The target was Host factor-I protein from Paenibacillus: MKLIDRYNIYFLSLSKITVFLSNGRIVRGHIIQLHDDFLSIHDRTYGPIDIPFQSVVAVAPMSNLRKRTKKKRVVRTQAIPLSQA

The starting antibody Fv, numbered sequentially along each chain, was: VH: QVQLQQPGAELVKPGASVKLSCKASGYTFTDSNMNWVKQRPGQGLEWIGNINADSGITNYNEKFKRKATLTVDTSSSTAYMQLSSLTSDDSAVYYCVRTDTETLGWYYWGQGTLVTVSA VL: DIVMTQAAPSVSVTPGESVSISCRSSKSLRGIFGRPYLYWFLQRPGQSPQLLIYRVSNRASGVPDRFSGSGSGTAFTLRISRVEAEDVGVYYCLQLRNRPQTFGAGTKLELK

All structures and binding outcomes described here were computational predictions, not measurements.

## Mutant 1

VH N33T and S55N were introduced together. VH N33 had hydrogen-bonded to the target L12 backbone and touched S13, while VH S55 lay against target K16. Predicted binding was better than that of the starting design, and the mutant became the incumbent. In a shifted pose, VH T33 and N55 bonded to the backbones of target S13 and L14, respectively, and VH D54 gained a salt bridge to target K67. These polar contacts may have helped, although neither substitution was tested alone.

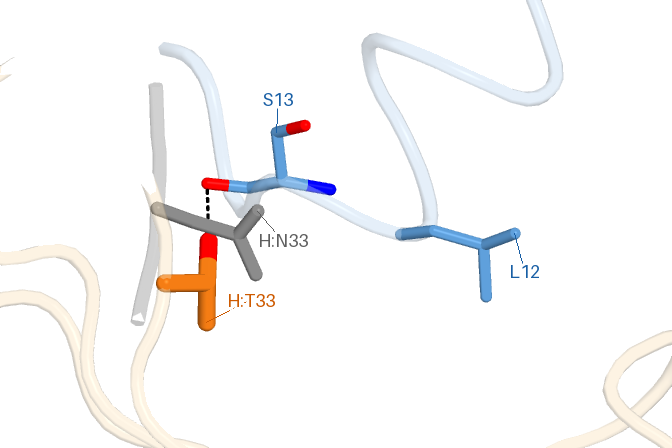
VH N33T with target L12 and S13 (old side chain gray, new side chain orange, target residues blue). Here and below, any dashes link polar atoms that lie close in one sampled model; the text counts only contacts that most of the models share.

## Mutant 2

VH T33V removed a hydroxyl at a position bonded to the target S13 backbone, and VL F33N replaced a ring that grazed target Y7. The predicted effect looked negligible, and the incumbent was retained. VH V33 rested against target S13 and L14, and VL N33 against target I4, so packing may have offset the lost bond.

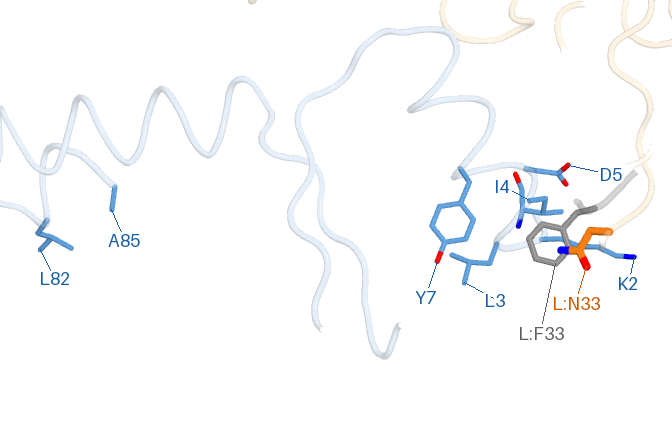
VL F33N with nearby target residues, including I4 and Y7.

## Mutant 3

VH T99Q was combined with VL G34S and R99F. Only VL R99 had made steady contacts, touching target F11 and bonding through its backbone to target Q33. Modelled affinity rose, and all three substitutions were carried forward. VH Q99 hydrogen-bonded to target S13, VL S34 bonded to target D5 and touched K2, and VL F99 covered target F11, L12 and L14. An aromatic ring plausibly suited this nonpolar patch better than arginine, but the contributions were not separated.

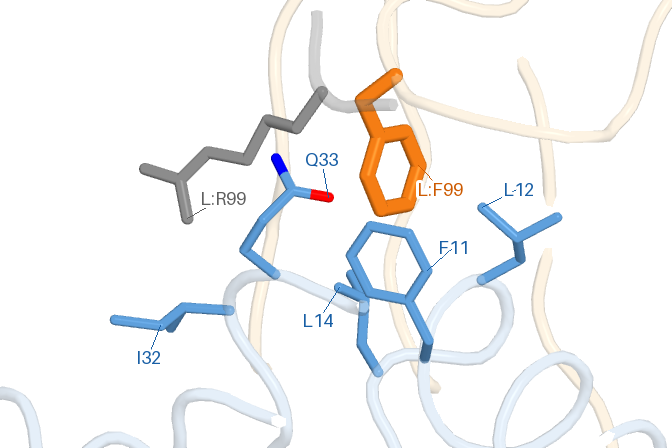
VL R99F with target F11, L12, L14, I32 and Q33.

## Mutant 4

VH L104M replaced a leucine seated against target I9 and L12. Computed affinity was lower than the incumbent's, and leucine was kept. Methionine reached the same residues, but contacts from VH T33 and Q99 to target S13, and from VL N98 to target F11, disappeared. The branched, less flexible leucine may have supported the surrounding interface better.

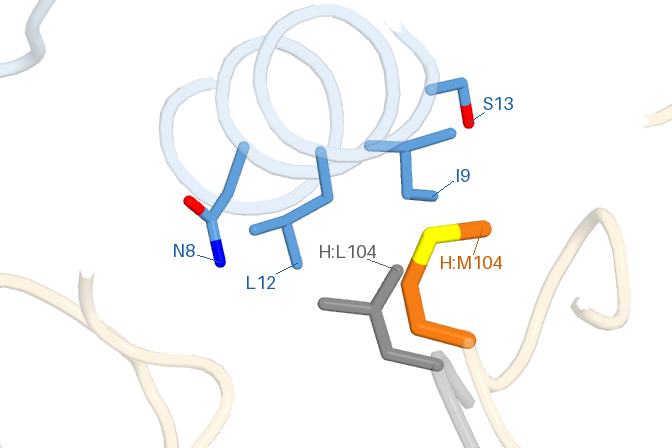
VH L104M with target N8, I9, L12 and S13.

## Mutant 5

VH Q99H was paired with VL Y37F. The glutamine had hydrogen-bonded to target S13; the tyrosine had bonded to target D5 and touched N8. Predicted binding was far worse than the incumbent's, and the pair was discarded. Both bonds vanished and the pose moved, with both new rings meeting target L12 while VH N50, N52 and N55 lost contacts. Packing apparently could not replace the polar interactions, though either substitution could have been responsible.

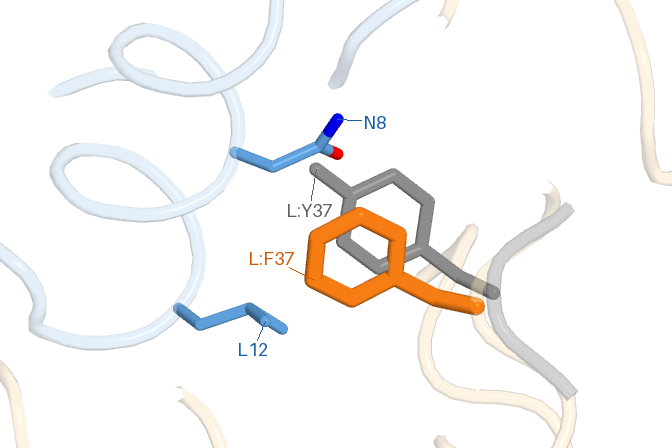
VL Y37F with target N8 and L12, the old binder superimposed on the new pose.

## Mutant 6

VH G105S added a side chain where glycine had made no steady target contact. The mutant appeared equivalent to the incumbent in the prediction and was not adopted. Serine likewise formed no lasting contact, which probably explained the result.

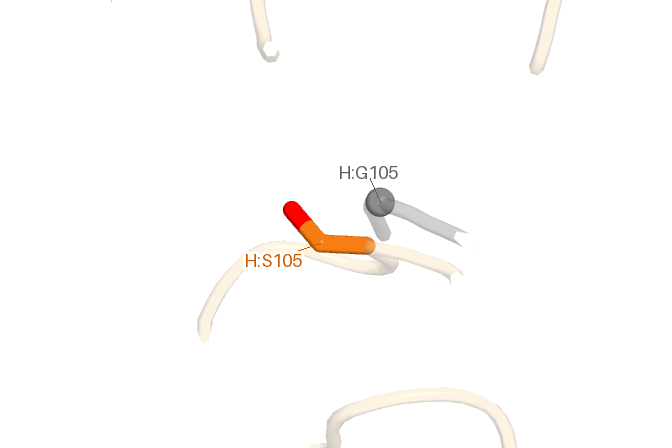
VH G105S, with no target residue close enough to be drawn.

## Mutant 7

VH T58F altered a residue that only brushed target L14, and VL F33I replaced a ring by then nestled against target I4, D5, N8 and L34. Modelled affinity fell, and the incumbent stood. VH F58 remained peripheral, VL I33 touched only target N8, and the pose shifted at the expense of bonds to target L12 and S13. Reduced aromatic packing was a possible cause, but the added bulk in VH could not be excluded.

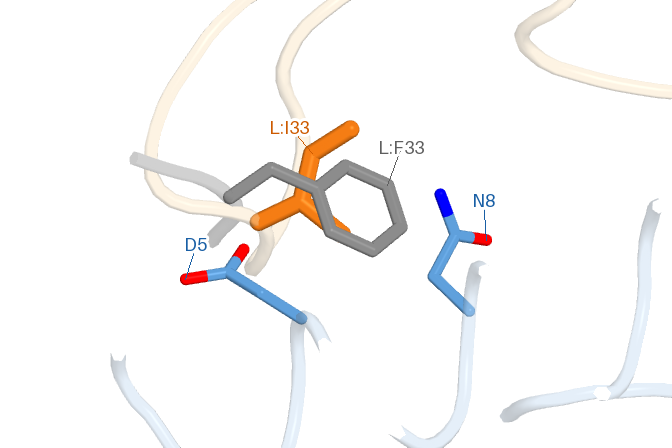
VL F33I with target D5 and N8, the old binder superimposed on the new pose.

## Mutant 8

VH I57T accompanied VL S34L. The isoleucine had spanned target L14, K16 and H30; the serine had touched target K2 and bonded to D5. Computed affinity was lower than the incumbent's, and neither substitution was kept. VH T57 reached only target L14, and VL L34 made no steady contact. Either loss may have outweighed a new salt bridge between VL R55 and target D5.

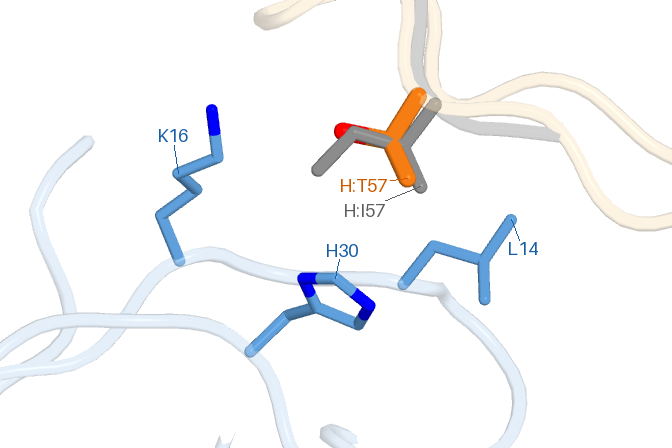
VH I57T with target L14, K16 and H30.

## Mutant 9

VL G31R replaced a glycine that had no persistent target contact. Predicted binding surpassed the incumbent's, and the substitution was carried forward. Arginine lay along target I4, N8 and L34, hydrogen-bonding to N8 and the L34 backbone. As the pose shifted, VL R55 formed a salt bridge with target D5, while VL I32 and F33 lost packing. The gain probably reflected arginine's reach and hydrogen-bond donors, since it made no salt bridge itself.

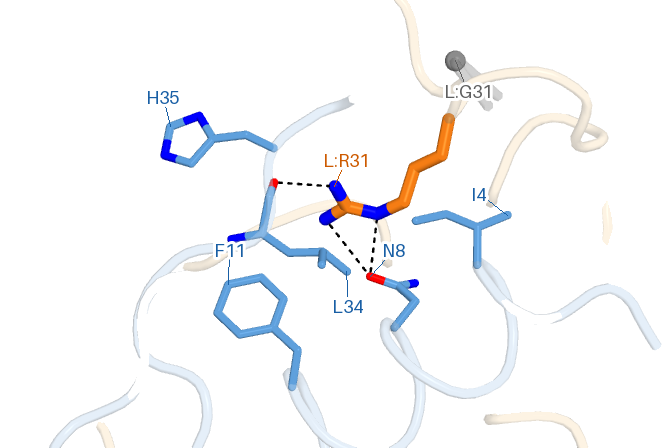
VL G31R with target I4, N8, F11, L34 and H35.

## Mutant 10

VH Q99N shortened an amide side chain bonded to target S13 and the L12 backbone. In the model this looked neutral, and glutamine was retained. Asparagine scarcely reached target S13, suggesting that those bonds were dispensable in this background.

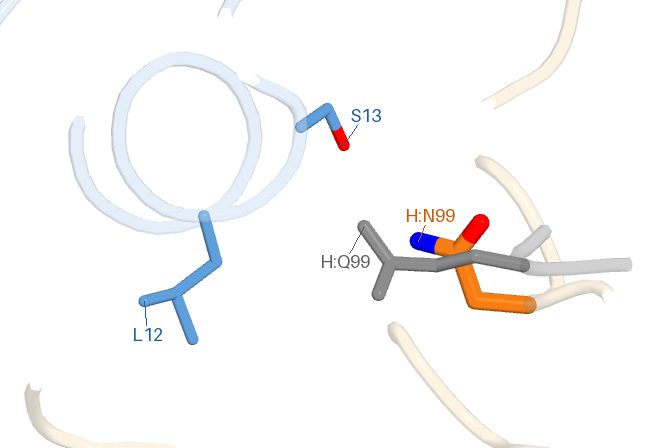
VH Q99N with target L12 and S13.

## Mutant 11

VL L96M changed a residue whose backbone bonded to target N8. Expected affinity held steady, and the incumbent remained. The backbone bond survived, and methionine added contact with target L12, apparently without net benefit.

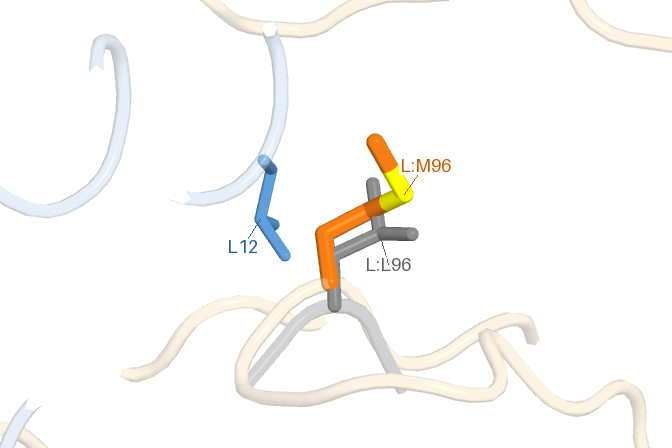
VL L96M with target L12.

## Mutant 12

VL F33N and Q101F were combined. VL F33 now made only a backbone bond to target K2, and VL Q101 grazed target L12. Computed affinity was similar to the incumbent's, and neither was adopted. VL N33 preserved the bond, consistent with the ring being dispensable in this pose. VL F101 pressed against target L12, perhaps balancing the lost bond between VL L96 and target N8.

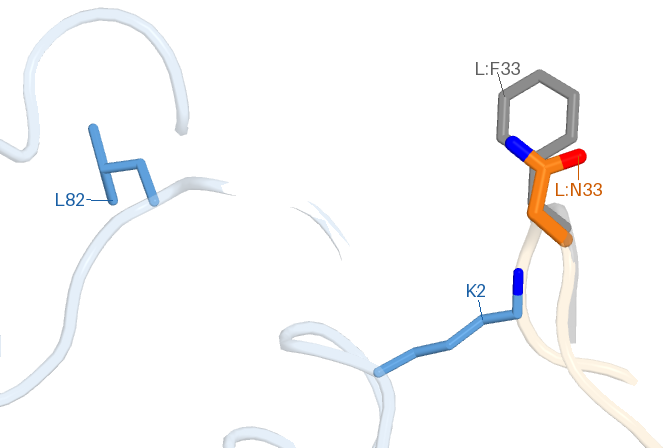
VL F33N with target K2 and L82.

## Mutant 13

VL L96M, R97K and N98D were made together. The leucine backbone had bonded to target N8, the arginine had skimmed target N8, F11, L12 and D36, and the asparagine had rested on target F11. Predicted binding was on par with the incumbent, which was kept. VL M96 added contact with target L12, VL K97 and D98 were marginal, and VL I32 engaged target I4 and D36. Small gains and losses may have cancelled.

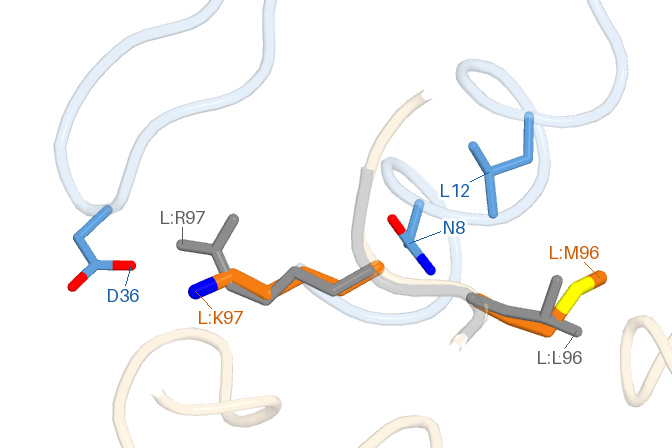
VL R97K and L96M with target N8, L12 and D36.

## Mutant 14

VL N98D alone replaced the asparagine adjoining target F11. The prediction showed neither advance nor setback, and the incumbent stayed. Aspartate only brushed target F11 and L12, VL S34 lost its bond to target D5, and VL I32 gained contact with target I4. Neither weakened interaction seemed essential here.

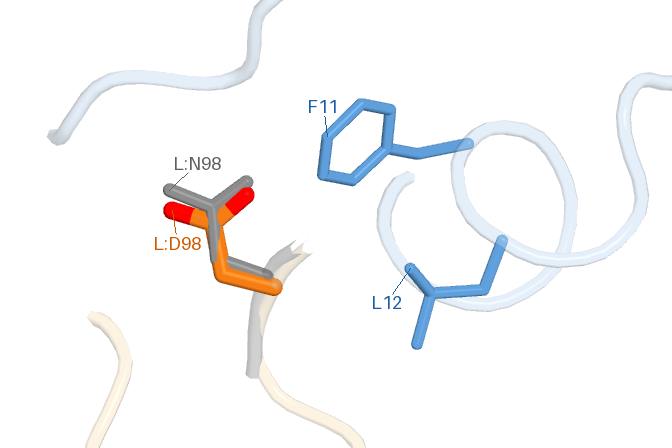
VL N98D with target F11 and L12.

## Mutant 15

VH L104F was paired with VL Y37F. The leucine had contacted target I9 and L12; the tyrosine had bonded to target D5 and touched N8. Modelled affinity fell sharply, and both were rejected. In a shifted pose, VH F104 met target M1, D5 and I9, while VL F37 touched target N8 and L12 but lost the D5 bond. VL Y37F was common to both large losses, implicating the hydroxyl, although it was never tested alone.

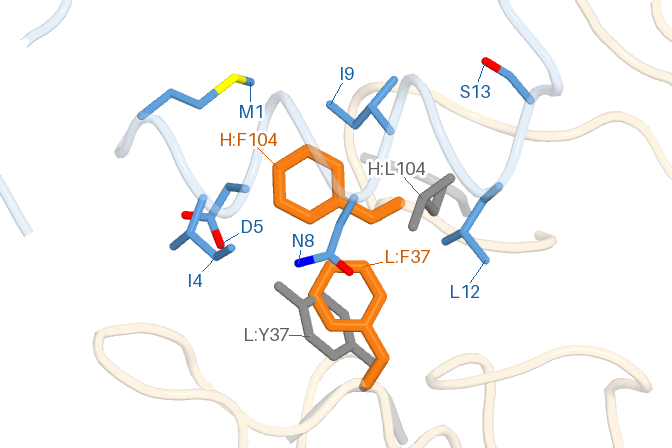
VH L104F and VL Y37F with target residues including M1, D5, N8, I9 and L12.

## Final design and target preferences

Mutant 9 was the best overall and was predicted to bind far better than the starting design. It carried VH N33T, S55N and T99Q with VL G31R, G34S and R99F: VH: QVQLQQPGAELVKPGASVKLSCKASGYTFTDSTMNWVKQRPGQGLEWIGNINADNGITNYNEKFKRKATLTVDTSSSTAYMQLSSLTSDDSAVYYCVRQDTETLGWYYWGQGTLVTVSA VL: DIVMTQAAPSVSVTPGESVSISCRSSKSLRRIFSRPYLYWFLQRPGQSPQLLIYRVSNRASGVPDRFSGSGSGTAFTLRISRVEAEDVGVYYCLQLRNFPQTFGAGTKLELK

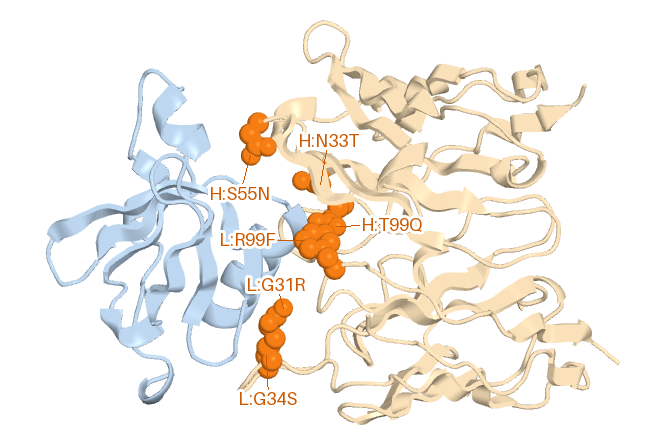
The final complex, with the target pale blue, the binder pale orange and side chains differing from the start as orange spheres.

The predictions favored nonpolar cover for target I9, F11, L12 and L14, supplied by aromatic VL F99 and branched VH L104 and I57. Alongside it, they favored small polar side chains (VH T33, N50, N52 and N55) bonding to the target backbone from L12 to L14. They also favored a long hydrogen-bond donor at VL 31, reaching target N8 and L34, and polar partners for target D5: hydroxyls at VL Y37 and S34 and a positive charge at VL R55.

The clearest change to avoid for predicted affinity was VH L104M, the only loss traced to a single substitution. Evidence from pairs also argued against removing the VL Y37 hydroxyl and, less firmly, against histidine at VH 99, phenylalanine at VH 104, shrinking VH I57, enlarging VL S34 or combining VH T58F with VL F33I. Substitutions tried at VH 105 and VL 96 to 98 made little predicted difference.